The binder covers a surface of Pseudomonas ribosome modulation factor made of two helical stretches, a loop that follows the first of them, and a proline-rich segment near the N-terminus. It is an antibody Fv, with residues numbered sequentially along each chain rather than by an antibody scheme.

Target sequence: MAVDLPIPAPSGFDCWNRSLQGAFKKGVLAFLDGKPVSDCPYRDKRKDDGRLSWSRSYITAWHSGYQHCQRQQEAASE

Starting design: VH: DVQLQESGPSLVKPSQTLSLTCSVTGDSIRNYRWSWIRKFPGNRLEYMGYVDLDGGAVYNPSLKSRISITRDTSKNQYYLDLNSVTTEDTATYYCANYGGAYWGQGTLVTVSA VL: DIVLTQSPATLSVTPGNSVSLSCRASQSIYGFLHWYQQKSHESPRLLIKAASILQSGIPSRFSGSGSGTDFTLSINSVETEDFGMYFCQQVDSQHFTFGGGTKLEIK

The predicted pose of the binder on its target:
């Protein structure tokens, strides 16, 4: 079941895992609250062997939600 | 807790510039976009515009030739300037964050000869 | 501009009863609608953001629903502190607009 969004979902959203959908929604809501991108709650961590952790996927999803909401609002303003 | 307080004149003559200050406490103004909203007699609310995170501003098109919204992060304040006012600009002026979670108490500005 | 039409203009209710307030947009705004309460001599208070998300600190008797053009604010079991003005605001377009308000008053 896809996470409920206040904006049209991006293509393929219903195929994302639910945690990534949640991160995307948090990004959407952060934009609506007027918060900066530095408000992203996910942090880039490296695993002990230098590989990037799952947090990169959550950071990407959050920023995608933030930017998707911003683009929607800008498009509606034209 | 974030708190906002408007300050400025309560009476402005027609053709002058209305200038208001919003003082923010409890958080840095860098952490939000910041709005000015006004409420006319008769309970009509009008969104005037906001200052963006980079210090640029977005304005209501009906006001775009007369309005300026700016900020000073070192003072934790942002400002409204509305030029060439008329009696139709008489309203209660509010500062608020973009998302609407924090509002000042409002200040009534009367434009009268 | 996106016009928001609120109805009714005035709603009289006995405390303990439930009510619904309507906000209709002149074009789709998806879920980009906020609801505010404003009591006499106070600033607006955010109740619901993004059509259905209850703002922190707001009693659970308040709820929002709808998307597109038709939106509803519901108050389950109205309390005496709930009387006042209610405004919707669209935040889809950058030049946000407000509805004309609904006055909730004691019957």

All structures here are predicted, and every binding outcome is computed from their interfaces rather than measured. Each mutant is made from the best design so far and compared with it.

## Mutant 1: light-chain 94

Q: Light-chain Q94, in CDR-L3, lies against the target's Q73 and S77 and has a backbone hydrogen bond with S77. What does Q94R do?

A: Predicted affinity rises, and Q94R is carried forward. Arginine keeps the same neighbors and the same hydrogen bond, so the contacts do not explain the gain.

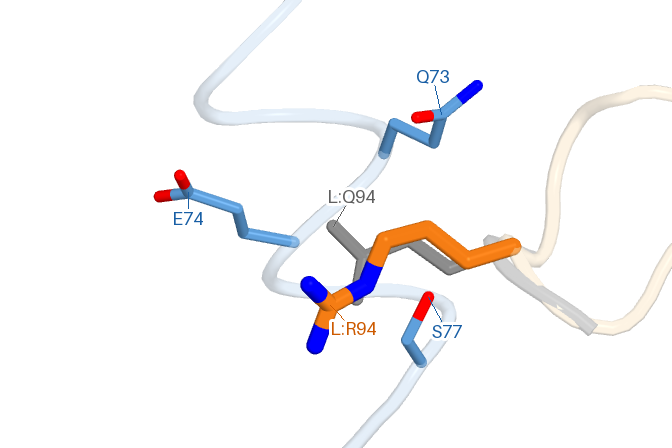
Light-chain Q94R beside target Q73, E74 and S77, with the old side chain gray, the new one orange and the target's residues blue. Here and below, any dashes link polar atoms that lie close in one sampled model; some don't hold up in repeat predictions, and the text doesn't count them.

## Mutant 2: heavy-chain 33

Q: Heavy-chain R33, in CDR-H1, lightly brushes the target's F31, G34, K35 and Y66. How does R33G fare?

A: Predicted binding is far weaker, and the mutation is dropped. The mutant cannot be placed reliably on the target. Glycine removes the whole side chain and loosens the backbone, so arginine may support this loop more than its light contacts suggest.

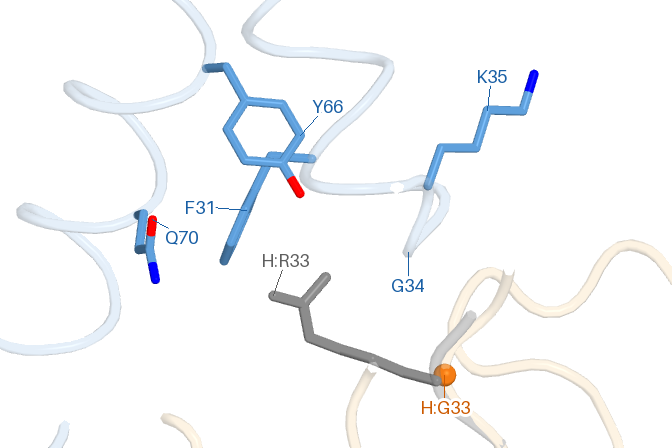
Heavy-chain R33G, laid onto the earlier design's pose, with target F31, G34, K35, Y66 and Q70.

## Mutant 3: light-chain 50

Q: Light-chain A50, in CDR-L2, rests against the target's P6. What follows from A50F?

A: It is predicted to destabilize the complex greatly, so alanine stays. No dependable binding arrangement emerges. A likely reason is that the space beside P6 fits a methyl group but not a phenyl ring.

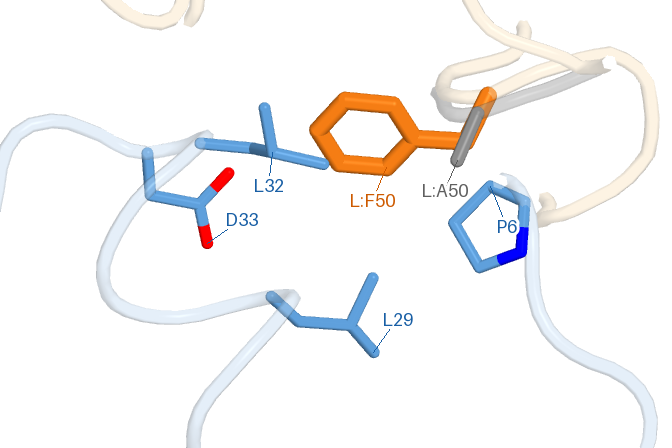
Light-chain A50F with target P6, L29, L32 and D33.

## Mutant 4: light-chain 52

Q: Light-chain S52, also in CDR-L2, makes no lasting contact with the target. Does S52N change anything?

A: The mutant is expected to be a stronger binder and becomes the best design so far. N52 forms a hydrogen bond with the target's D4. Its longer amide side chain probably reaches a partner that serine cannot.

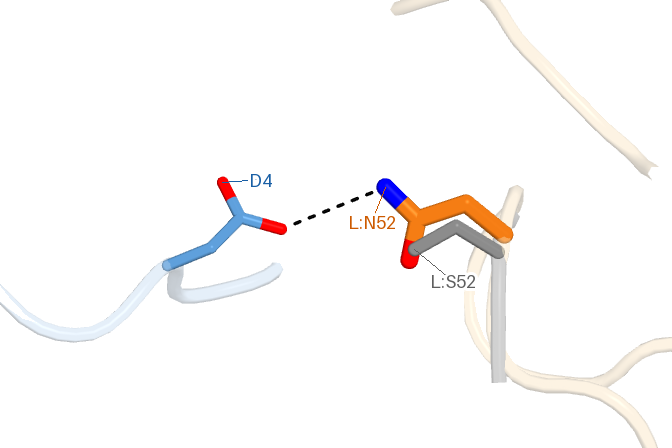
Light-chain S52N with target D4.

## Mutant 5: light-chain 96

Q: Light-chain F96, in CDR-L3, only grazes the target's Q73. What is the effect of F96Y, which adds a hydroxyl group?

A: Predicted affinity falls sharply, and F96 is retained. Tyrosine does hydrogen-bond to Q73, so the contacts alone do not account for the loss. The hydroxyl may crowd this spot or disturb Q73, which in the starting design already hydrogen-bonds with heavy-chain Y98 and the backbone of light-chain V91.

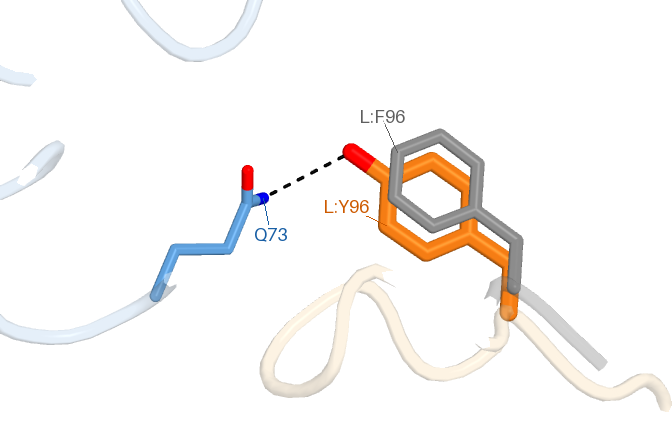
Light-chain F96Y with target Q73.

## Mutant 6: heavy-chain 32

Q: Heavy-chain Y32, in CDR-H1, leans on the target's K35. How does Y32D compare?

A: Predicted binding is about the same, and tyrosine stays. D32 forms a salt bridge with K35, and heavy-chain R33 gains a hydrogen bond to the backbone of the target's G34. These polar contacts may only make up for the lost ring and the cost of taking charges out of water.

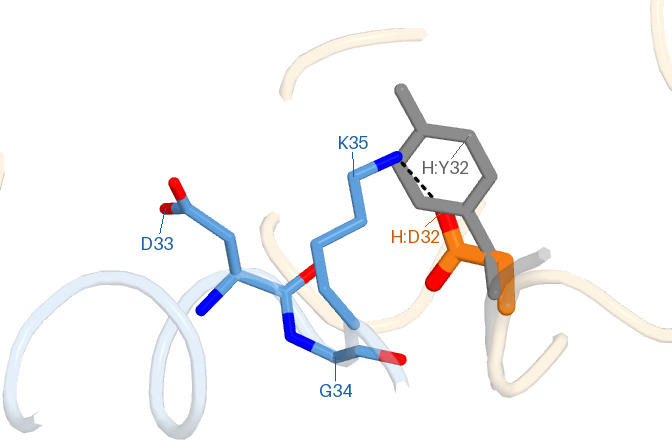
Heavy-chain Y32D with target D33, G34 and K35.

## Mutant 7: heavy-chain 53

Q: Heavy-chain L53, in CDR-H2, sits against the target's P36. What comes of L53W?

A: The mutation is predicted to be harmless but no help, and it is not kept. Tryptophan touches the target's K35 as well as P36, while heavy-chain R33 loses its packing against G34. The gain and the loss may cancel, or this position may simply contribute little.

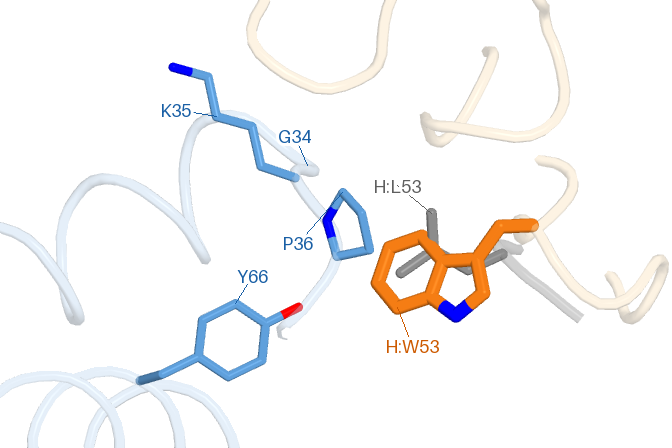
Heavy-chain L53W with target G34, K35, P36 and Y66.

## Mutant 8: light-chain 30

Q: Light-chain Y30, in CDR-L1, lies against the target's P8. What happens with Y30D?

A: Predicted binding is weaker, so Y30 remains. Aspartate still touches P8 and makes a hydrogen bond to the target's Q72. Aromatic rings pair well with proline, and a small charged group probably covers P8 too poorly for that bond to compensate.

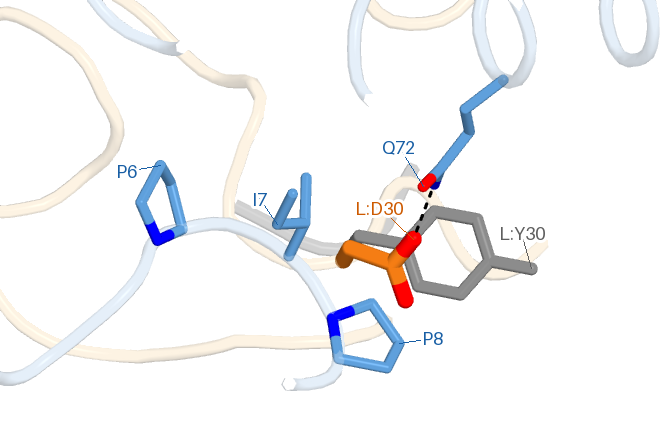
Light-chain Y30D with target P6, I7, P8 and Q72.

## Mutant 9: light-chain 93

Q: Light-chain S93, in CDR-L3, has only glancing contact with the target's Q73, A76 and S77. Where does S93T leave the design?

A: Predicted affinity holds steady, and serine is kept. Threonine settles against A76, but one extra methyl group apparently buries too little surface to matter.

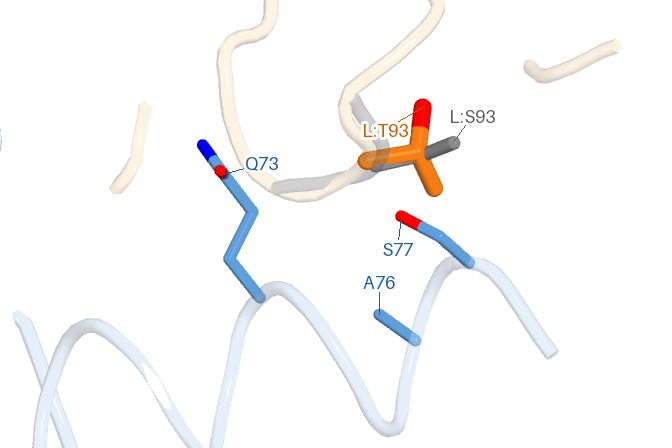
Light-chain S93T with target Q73, A76 and S77.

## Mutant 10: heavy-chain 32

Q: Heavy-chain Y32 still rests on the target's K35. What does the larger ring of Y32W do?

A: The mutant is expected to bind about as well and is set aside. Tryptophan contacts K35 just as tyrosine does. Since aspartate is also tolerated, this lysine seems to accept either a ring along its chain or an opposite charge, with no clear preference.

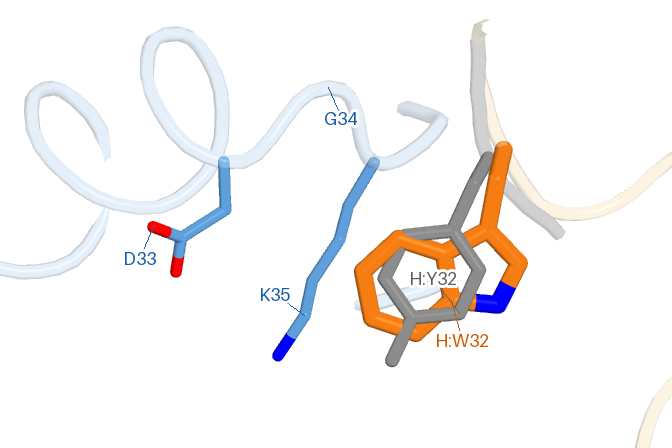
Heavy-chain Y32W with target D33, G34 and K35.

## Mutant 11: light-chain 92

Q: Light-chain D92, in CDR-L3, skims the target's Q72, Q73 and A76 in the best design so far. How does D92L turn out?

A: It is predicted to stabilize the complex, and it joins light-chain Q94R and S52N. Leucine fits against Q72 and A76. The methyl of alanine and the carbon chain of glutamine offer a nonpolar patch, which likely suits leucine better than a loosely engaged carboxylate.

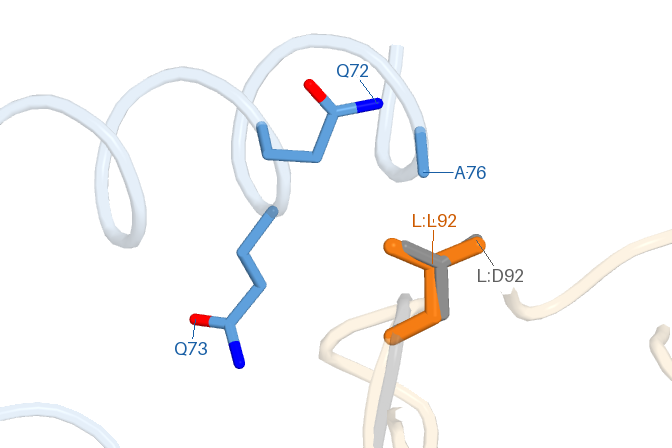
Light-chain D92L with target Q72, Q73 and A76.

## Mutant 12: heavy-chain 31

Q: Heavy-chain N31, in CDR-H1, makes faint contact with the target's G34, K35 and P36. What is the result of N31G?

A: Predicted binding hardly moves, and asparagine stays. Glycine still brushes G34 and P36, which suggests that the side chain adds little here.

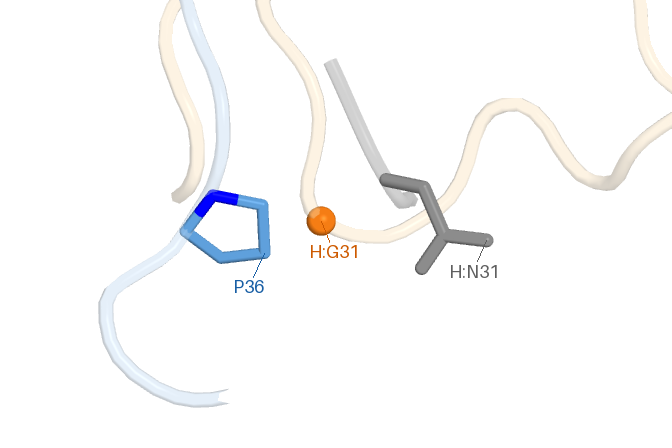
Heavy-chain N31G with target P36.

## Mutant 13: light-chain 32

Q: Light-chain F32, in CDR-L1, nestles among the target's I7, L32, C69 and Q72. How does the design respond to F32L?

A: Predicted affinity is essentially unchanged, and the mutation is not adopted. Leucine keeps the target's I7 and L32, picks up P6, and loses C69 and Q72. Although the ring has many neighbors, it appears to be dispensable.

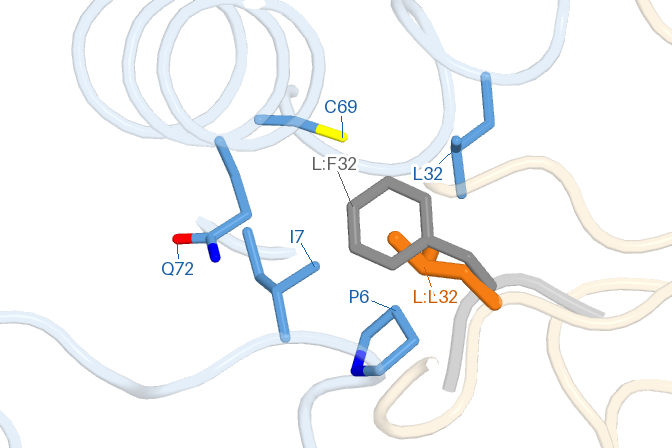
Light-chain F32L with target P6, I7, L32, C69 and Q72.

## Mutant 14: light-chain 94

Q: Light-chain R94 contacts the target's Q73 and S77, with a backbone hydrogen bond to S77. What does R94L bring?

A: The swap is predicted to be neutral, so arginine remains. Leucine preserves all of these contacts, and light-chain F96 now rests against Q73. Positive charge therefore seems unnecessary, and the edge that arginine shows over glutamine remains unexplained.

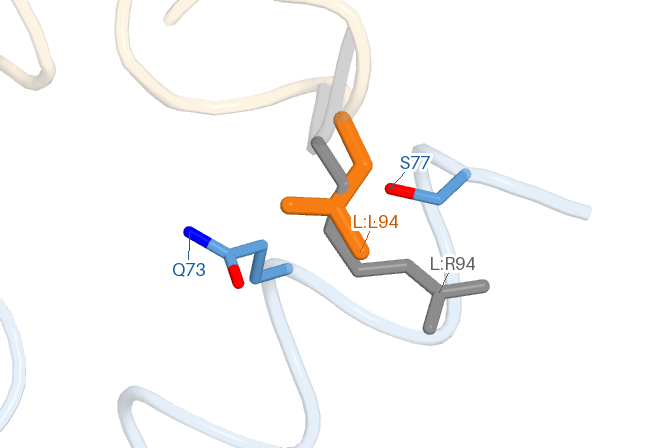
Light-chain R94L with target Q73 and S77.

## Mutant 15: heavy-chain 53

Q: Heavy-chain L53 offers a nonpolar side chain to the target's P36. How does L53D perform?

A: Predicted binding stays level, and leucine is retained. Aspartate has no lasting target contact, but heavy-chain N31 now meets P36, and heavy-chain R33 lies against the target's F31 and hydrogen-bonds to its backbone. Light-chain F32 loses contact with Q72. Neighboring residues may be making up for the missing leucine.

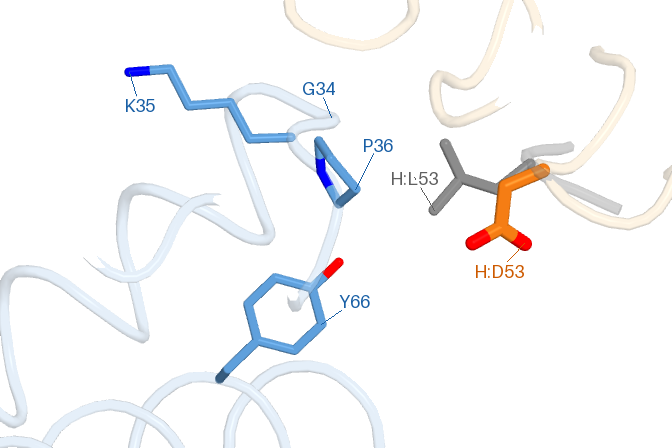
Heavy-chain L53D with target G34, K35, P36 and Y66.

## Mutant 16: heavy-chain 53

Q: With heavy-chain L53 still beside the target's P36, what does L53F do?

A: No real change in affinity is predicted, and the best design so far stands. Phenylalanine reaches both K35 and P36, as tryptophan does. With leucine, two aromatics and aspartate all faring alike, this position probably has little influence.

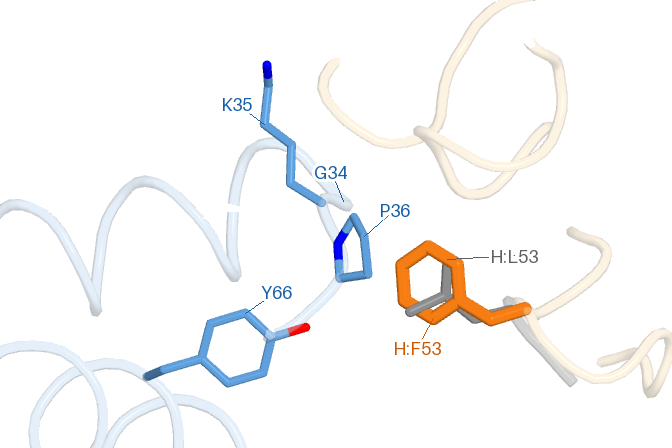
Heavy-chain L53F with target G34, K35, P36 and Y66.

## Mutant 17: light-chain 32

Q: Light-chain F32 touches the target's I7, L32, C69 and Q72. What happens when F32E puts a charge there?

A: The mutant is expected to be an equally good binder, and it is not taken forward. Glutamate keeps only the contact with I7. The contacts do not explain why losing so much packing costs so little, though the result agrees with F32L that the ring is not required.

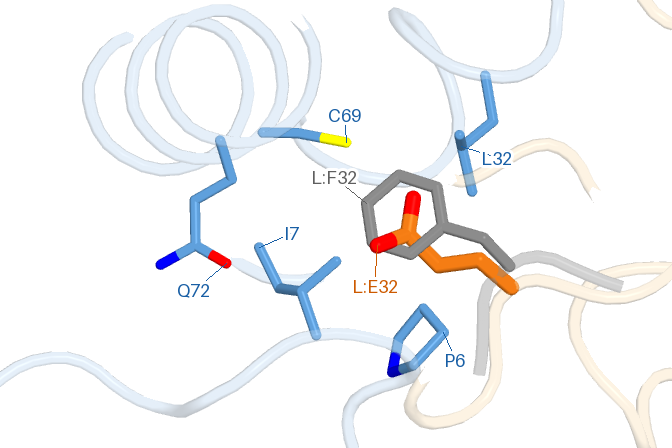
Light-chain F32E with target P6, I7, L32, C69 and Q72.

## The final design

The best design overall carries light-chain S52N+D92L+Q94R, with the heavy chain unchanged. Its predicted binding is far stronger than that of the starting design, and its interface is modelled with confidence.

Final design: VH: DVQLQESGPSLVKPSQTLSLTCSVTGDSIRNYRWSWIRKFPGNRLEYMGYVDLDGGAVYNPSLKSRISITRDTSKNQYYLDLNSVTTEDTATYYCANYGGAYWGQGTLVTVSA VL: DIVLTQSPATLSVTPGNSVSLSCRASQSIYGFLHWYQQKSHESPRLLIKAANILQSGIPSRFSGSGSGTDFTLSINSVETEDFGMYFCQQVLSRHFTFGGGTKLEIK

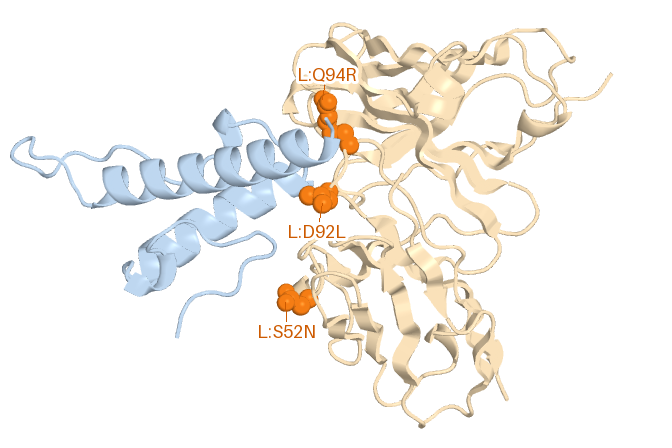
The whole final complex, with the target pale blue, the binder pale orange and the side chains that differ from the start as orange spheres.

## What this target wants

Along the target's helix from Q72 to S77, the predictions favor nonpolar leucine at light-chain 92, and arginine or leucine at light-chain 94. At the N-terminal segment, they favor a hydrogen-bonding asparagine at light-chain 52 for D4, a small alanine at light-chain 50 beside P6, and the tyrosine ring at light-chain 30 against P8. Near the target's G34, they favor keeping heavy-chain R33.

Several contacts appear in both the starting and final models but are untested by mutation. Heavy-chain Y98 meets the target's L32, G34 and Q73, light-chain K49 forms a salt bridge with D33, and light-chain I53 covers L29. The backbones of light-chain G31 and V91 hydrogen-bond to P6 and Q73, respectively.

Heavy-chain 31, 32 and 53 and light-chain 32 and 93 tolerate the substitutions tried, with no predicted gain. The changes predicted to be harmful are glycine at heavy-chain 33, a bulky ring at light-chain 50, an added hydroxyl on light-chain F96, and aspartate at light-chain 30. The last two each form a hydrogen bond with the target, so such a bond alone is no reason to expect stronger binding.